# Mutating a minibinder against a cyclic nucleotide-binding domain protein

The starting design was a 73-residue helical minibinder set against a cyclic nucleotide-binding domain-containing protein from Gammaproteobacteria.

Target sequence: NIIKTKKPIQKVQTLFKAGHELKSLYAILSGTIKSYTITEQGDEQITGFHLAGDLVGFDAIGTGLHPSFAQALETSMVCEIPFETLDDLSGKMPNMRKQ

Starting binder: MSKKLKKQIKAFKEKARPVLRANYPNESDEDIEDLLDALEPLFIAVRNSKKLRKLFKKAFPGLMKMIESVLNQ

Predicted starting complex, target first:
């Protein structure tokens, strides 16, 4: 099986939603991603715009849950990097263990 | 892409490959290379952003050590 890490995202599709679990970070290869929250009144509050070369999804580190939505404003291409892969890479350094 | 950046990406992939193989022993060589290719834009983003380097040092200290070893060669 071929692991497909490059993903096309269509306009209005989301990379992640507020309240959902952190599973991946995303590197933006092309297009434009809007991040936002929704107020108690139901209004969007934009927290950022992200372009090629940006990395998104860090907003969930700490709590494990995304506080915001990330939505494509145009056809975009992203590279999805599983959080577990990054954690594995971080844990294999020779002196990572205490004692 | 610059010659220096290409060399740094190659060096990073060479450091990451044995770690990925150890963690994914049943994945094919092709699947491991696909994971390494996916890490390329992440490496570039971290290389180019002091903000991301600070975040990665806190969130992924071992990975950040690996990246720094490549950036400092």
């Amino acid at each position: 099986n071929i692991i497909k890490t490059k993903k096309p995202i269509q306009k209005v599709q989301t990379l992640f939603k507020a309240g959902h679990e952190l599973k991946s970070l995303y590197a933006i290869l092309s297009g434009t991603i809007k991040s936002y929250t929704i107020t108690e009144q139901g209004d969007e509050q934009i927290t950022g715009f992200h372009l090629a070369g940006d990395l998104v999804g860090f907003d969930a580190i700490g709590t494990g849950l995304h506080p915001s939505f990330a939505q494509a404003l145009e056809t975009s291409m992203v590279c999805e990097i599983p959080f577990e892969t990054l954690d594995d890479l971080s844990g294999k350094m020779p002196n990572m263990r205490k004692q | 892409m610059s010659k220096k950046l290409k060399k740094q990406i190659k060096a990073f992939k060479e450091k990451a490959r044995p770690v990925l193989r150890a963690n994914y022993p049943n994945e094919s060589d092709e699947d491991i290379e696909d994971l390494l290719d996916a890490l390329e834009p992440l490496f570039i983003a971290v290389r180019n952003s002091k903000k991301l380097r600070k975040l990665f040092k806190k969130a992924f200290p071992g990975l950040m050590k690996m990246i720094e070893s490549v950036l400092n060669q």

All structures and binding changes here were predicted computationally, not measured in the lab.

The binder covered a largely hydrophobic patch. Its V19, L20, L39 and L63 gathered around target L89, its L42 met target I81 and L86, and its F60 lay against target F83, L86 and D87. Its third helix rested on target L55, F58 and I61. Hydrogen bonds joined binder Y24 to target T85 and D88, and the backbone of binder G62 and L63 to target S90.

Each variant was compared with the incumbent, the best design up to that point.

## G62A and L63P

G62A with L63P made a far poorer predicted binder. Both positions lost their backbone hydrogen bonds to target S90, the binder shifted, and its V19 and L20 left target L89. Proline has no amide hydrogen to donate, which probably contributed.

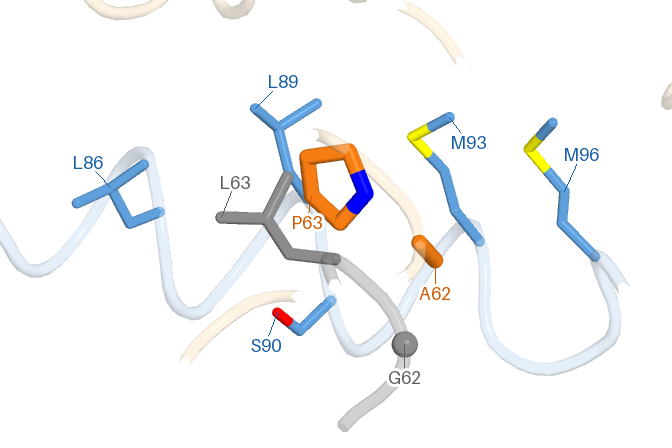
L63P and G62A near target L86, L89, S90 and M93, with old side chains gray, new ones orange and target residues blue. These views use one predicted model apiece and draw its polar contacts as dashes; the description keeps to bonds found in a majority of the models.

## A45Q and G62L

Computed binding fell sharply with A45Q and G62L. Binder Q45 hydrogen-bonded to the backbone of target G53, and binder L62 lay against target S90 and G91. However, binder P41 came away from target L29 and C79, so the gains may have cost helix 2 its seating.

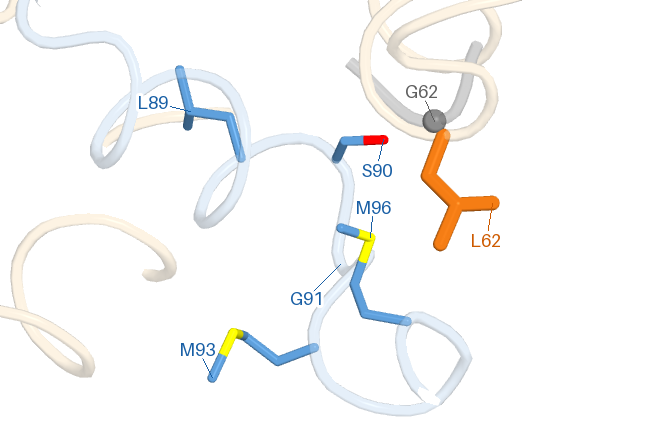
G62L beside target L89, S90 and G91.

## P61L and G62Q

The P61L, G62Q variant came out far behind in the prediction and could not be placed reliably on the target. Binder P61 had only grazed target S90, but it may have helped shape the start of helix 4, whose backbone bonded to that serine.

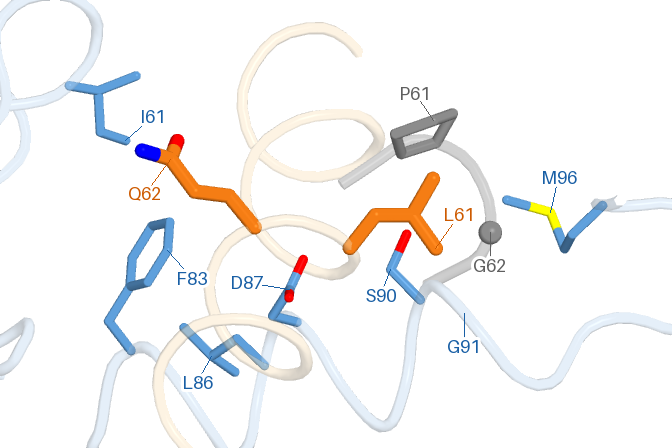
G62Q and P61L, laid onto the incumbent's pose, near target D87, S90 and G91.

## L20Q and D34P

With L20Q and D34P, the modelled interaction weakened. Binder Q20 still touched target L89, though a polar amide is a less natural partner for leucine. Position 34 remained peripheral, and binder Y24 lost its hydrogen bond to target D88. Either the added polarity or a proline in helix 2 could have been responsible.

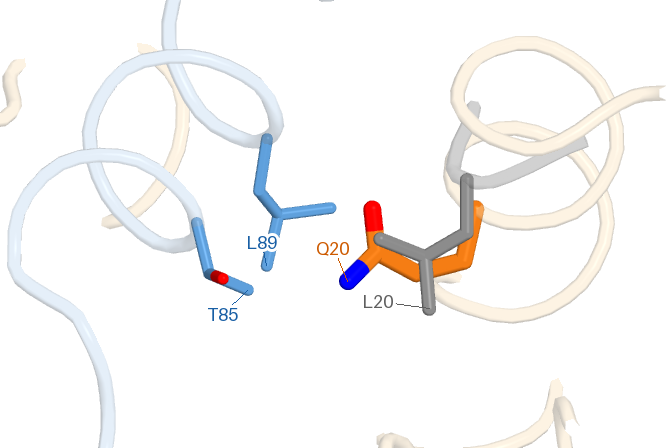
L20Q with target T85 and L89.

## A16E and D34Y

A16E and D34Y caused a large deterioration in the modelled interface. Binder E16, like the alanine, hardly reached target L89, while binder Y34 gained a hydrogen bond to the backbone of target K6. Binder L63 lost both its contact with target L86 and its bond to target S90, plausibly outweighing that gain.

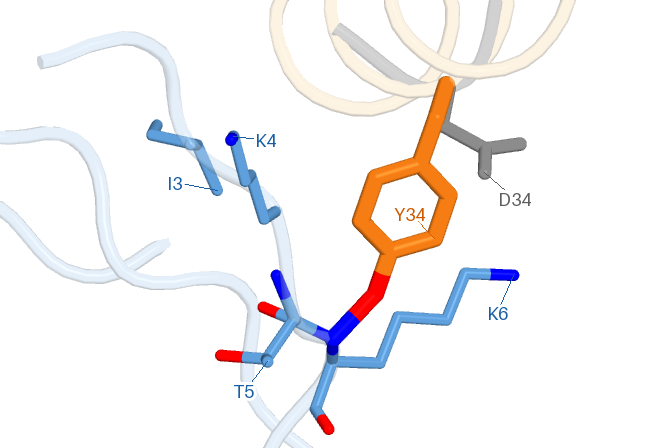
D34Y near target T5 and K6, with the old binder laid onto the new pose.

## L52A and A59M

Computed binding went down with L52A and A59M. The shortened binder residue 52 kept target F58 but no longer reached target L55, while binder M59 met target I61 as the alanine had. Reduced hydrophobic coverage may have mattered, as may the lost bond between binder L63 and target S90.

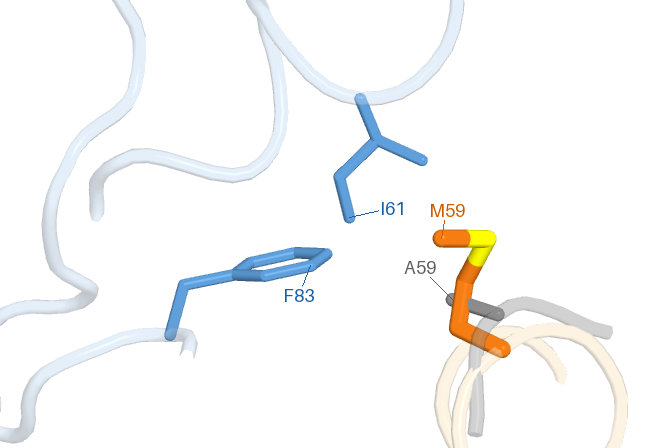
A59M beside target I61 and F83.

## G62A and L63K

Pairing G62A with L63K gave a much poorer predicted binder, with no dependable placement. Binder L63 had nestled against target L86 and L89. Those leucines offer nothing to offset a buried charge, making lysine the likelier cause.

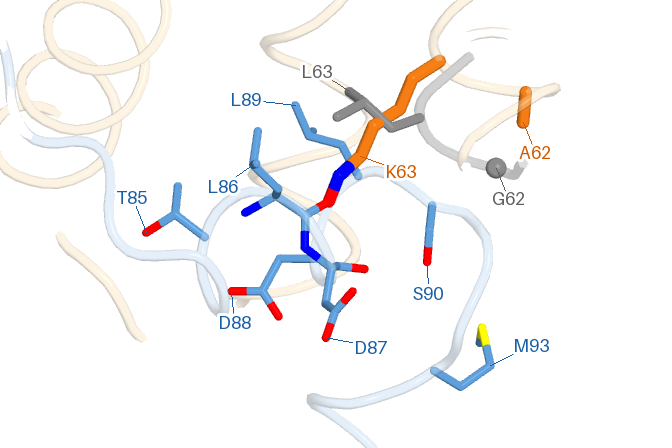
L63K and G62A near target L86, L89 and S90.

## A45V and F60N

The modelled interaction became far weaker with A45V and F60N. Binder V45 picked up target F58, and binder N60 hydrogen-bonded to target D87 and S90 but gave up target F83. The polar bonds probably could not replace an aromatic ring, although contacts along helix 2 also changed.

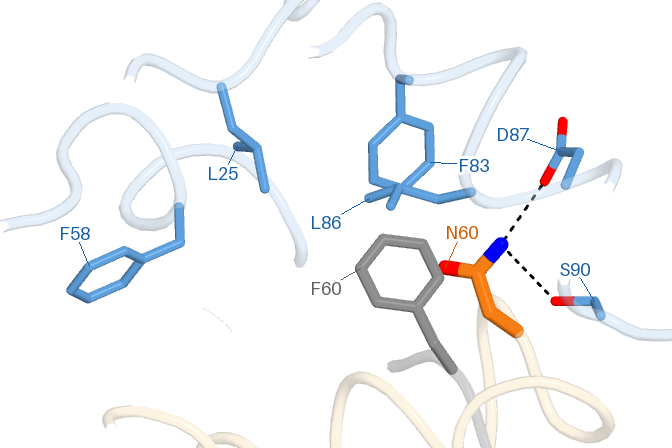
F60N among target F83, L86, D87 and S90.

## L42K and L52V

L42K with L52V sent computed binding steeply down and left the binder's position uncertain. Binder L42 had sat against target I81 and L86, a greasy site likely to disfavor lysine. Shortening binder L52, over target L55 and F58, may have added to the loss.

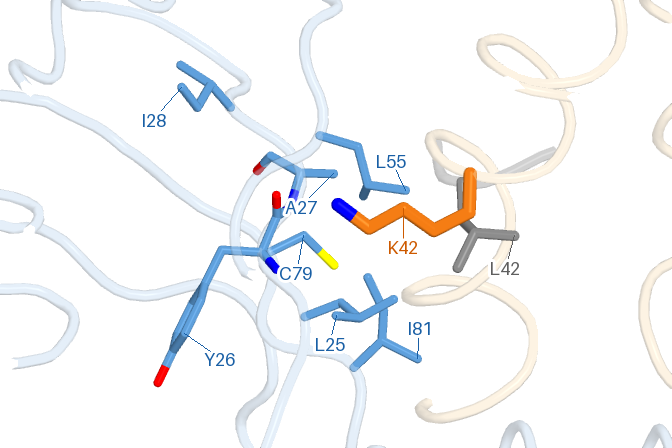
L42K, laid onto the incumbent's pose, near target L55, C79 and I81.

## L55F and M66L

The variant carrying L55F and M66L came out behind in the prediction. Binder residue 55 traded target F58 for target I61, and binder L66 found no consistent partner. Binder P41 and L52 also lost contacts, suggesting that the larger ring disturbed the fit.

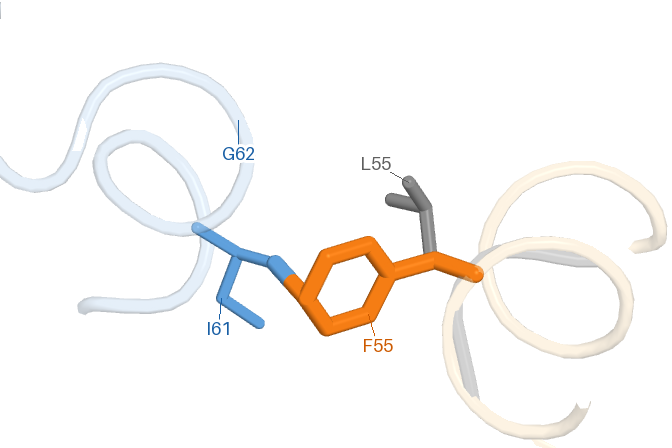
Binder L55F near target I61 and G62, with the old binder laid onto the new pose.

## A38K and K51R

A38K and K51R made a better predicted binder, which became the incumbent. Binder K38 retained target T5 and extended to target C79. Binder R51 formed a salt bridge with target D54, where the lysine had made no lasting contact. Arginine's broad guanidinium group suits a carboxylate, but either mutation could have supplied the gain. Both were carried forward.

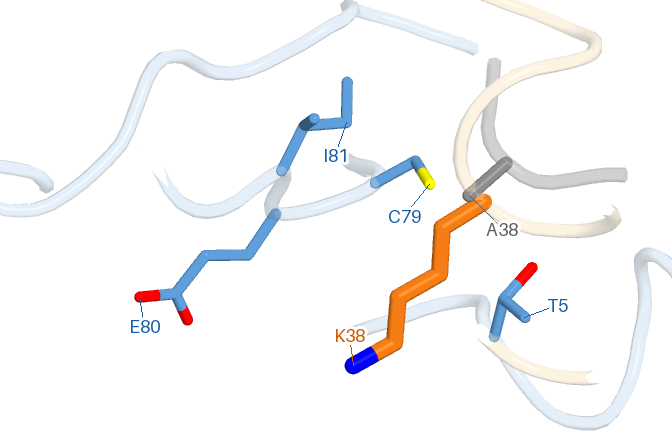
A38K with target T5, C79, E80 and I81.

## L52I and L63V

Computed binding was essentially unchanged by L52I and L63V, so the incumbent stayed. Binder I52 kept target L55 and F58 and added target D54. Binder V63 lost target L86 and the hydrogen bond to target S90, but binder F56 now reached that leucine. Such redistribution may have balanced the losses.

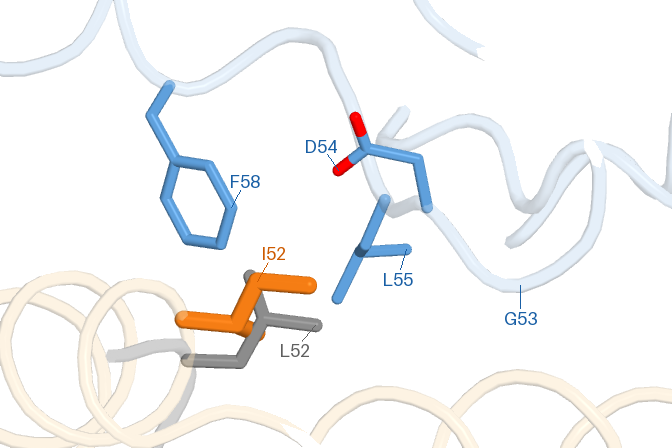
L52I beside target D54, L55 and F58.

## F56Y and L63Q

The modelled interface deteriorated greatly with F56Y and L63Q. Binder Y56 kept target F58 but lost target L55. Binder Q63 hydrogen-bonded to target S90 and the backbone of target L86, while binder G62 lost its bond to the serine. Both mutations added polar groups at hydrophobic sites, where shedding water probably cost more than the new bonds repaid.

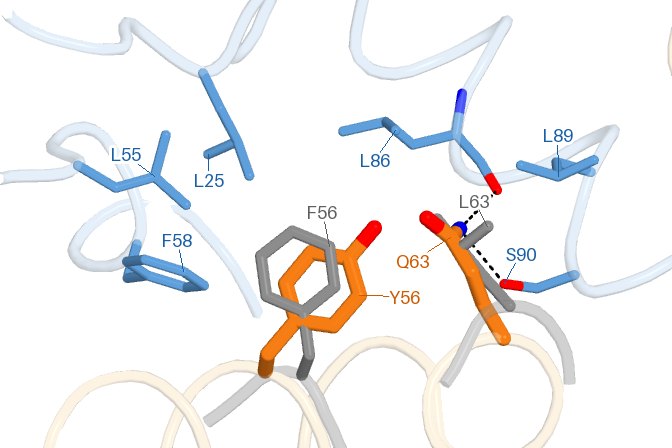
L63Q and F56Y with target L55, F58, L86, L89 and S90.

## N23D and L35W

N23D with L35W finished far behind in the prediction. Binder residue 23 left target D88 and P94 for target K92, while binder W35, replacing a scarcely engaged leucine, spread across target I2, I3, T85 and L89. The whole binder moved, perhaps pushed by the bulky ring or by repulsion from target D88.

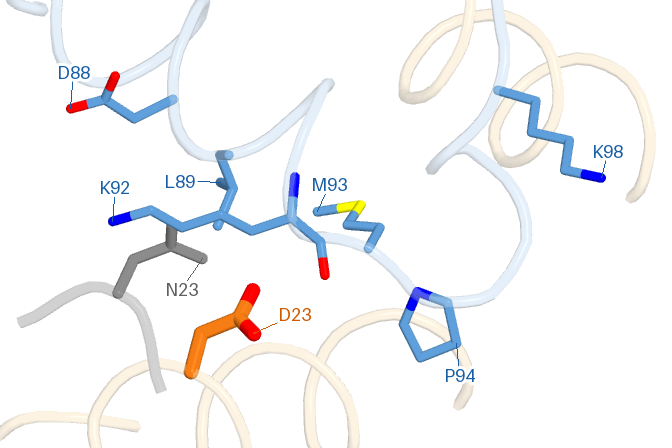
N23D near target D88, K92 and P94.

## N23K and K38A

N23K and the reversion K38A weakened the modelled interaction. Binder K23 touched target D88 without forming a salt bridge, and binder A38 fell short of target C79. Binder R51, though unchanged, lost its bridge to target D54, so the decline cannot be assigned to any one contact.

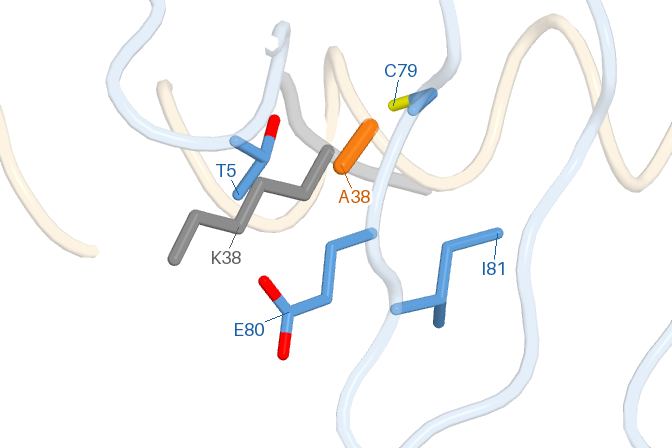
K38A with target T5, C79, E80 and I81.

## L63V and M66Q

L63V combined with M66Q gave a poorer predicted binder. Binder V63 again lost target L86 and the bond to target S90, while binder Q66 settled against target M93. Since valine had been tolerated alongside L52I, either glutamine was unfavorable here or isoleucine had compensated earlier.

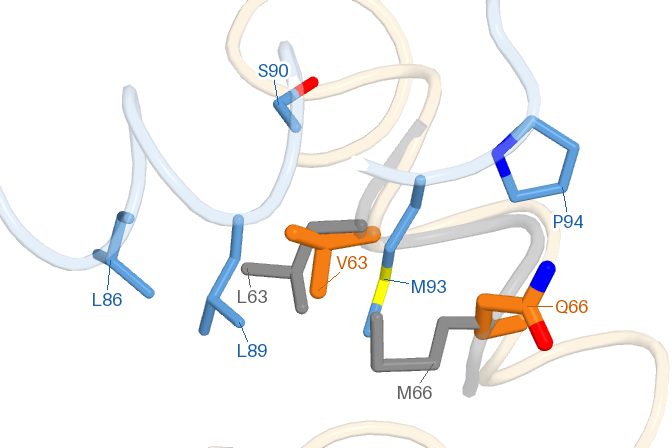
L63V and M66Q near target L86, L89, S90 and M93.

## P41V and A45H

Computed binding went up with P41V and A45H, and both were carried forward in the new incumbent. Where alanine had hardly reached the surface, binder H45 lay against target A27, G53 and D54 and hydrogen-bonded to the backbone of target I28. Binder V41 kept target C79 but let go of target A27 and L29, and binder K38 gained a bond to the backbone of target E80. Removing proline may have let helix 2 accommodate the histidine, though neither mutation was tested alone.

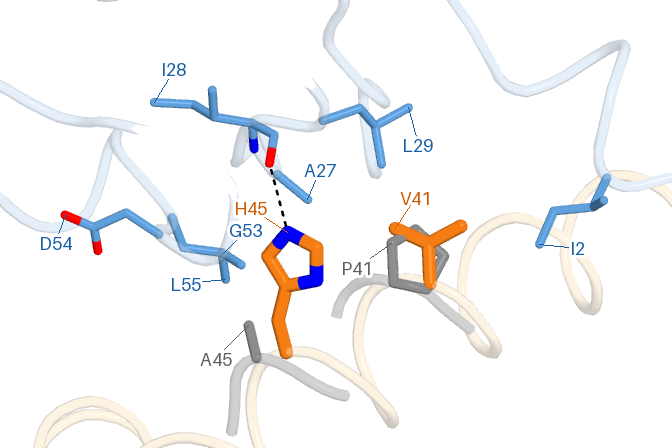
P41V and A45H with target A27, I28, L29, G53 and D54.

## L52I and G62A

L52I with G62A came out about level in the prediction and was not adopted. Binder I52 preserved the contacts with target D54 and L55, and binder A62 kept the backbone bond to target S90. This tolerance suggests that position 63 drove the losses in the earlier G62A variants.

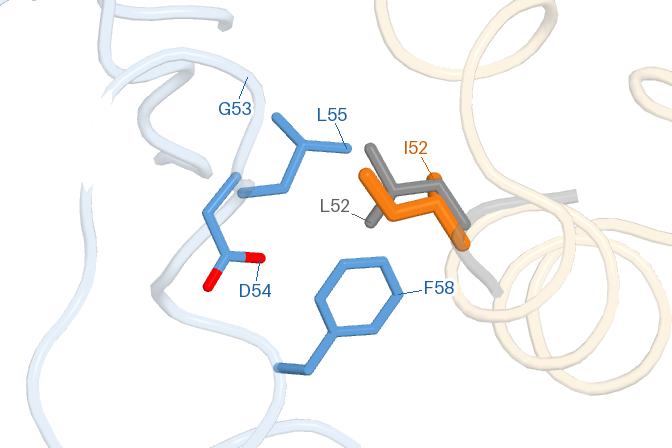
L52I near target G53, D54, L55 and F58.

## L35F and L63R

The modelled interaction was much weaker with L35F and L63R, and no trustworthy binding arrangement emerged. Binder L35 had rested on target P82, where a ring might cause crowding. Arginine at 63, like lysine before it, probably suited target L86 and L89 poorly.

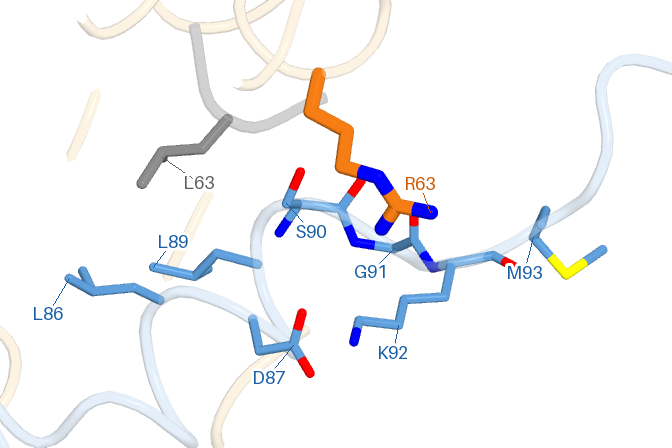
L63R, laid onto the incumbent's pose, near target L86, L89 and S90.

## The final design and what the target wants

The best design carried A38K, P41V, A45H and K51R. It was a far better predicted binder than the start, with a confidently modelled interface.

Final binder: MSKKLKKQIKAFKEKARPVLRANYPNESDEDIEDLLDKLEVLFIHVRNSKRLRKLFKKAFPGLMKMIESVLNQ

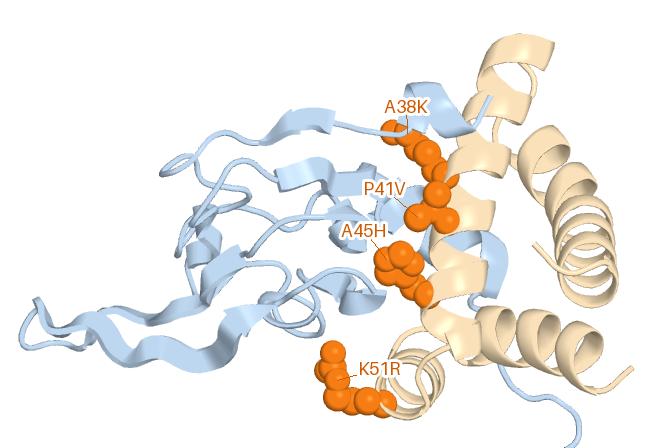
The final complex, with the target pale blue, the binder pale orange and side chains that differ from the start as orange spheres.

The predictions favor a hydrophobic center: binder V19, L20, L39, L42 and L63 over target I81, L86 and L89, aromatic binder F60 against target F83, and binder L52, L55, F56 and A59 across target L55, F58 and I61. They also favor keeping the hydrogen bonds from binder Y24 to target T85 and D88, and from the start of helix 4 to target S90. Isoleucine at binder position 52 and alanine at 62 appear acceptable, while valine at 63 depends on its context.

Around that center, the predictions favor polar binder residues with specific partners: K38 reaching target C79 and E80 together with R51 bridging to target D54, and H45 bonding to target I28 with V41 nearby. The support for these comes from pairs of mutations.

They argue against charged or polar side chains at binder positions 42, 60 and 63, proline at 63, and large side chains at 62 or aromatic ones at 35, though these too were tested only in pairs. Added hydrogen bonds repeatedly failed to rescue computed binding when existing hydrophobic packing was lost.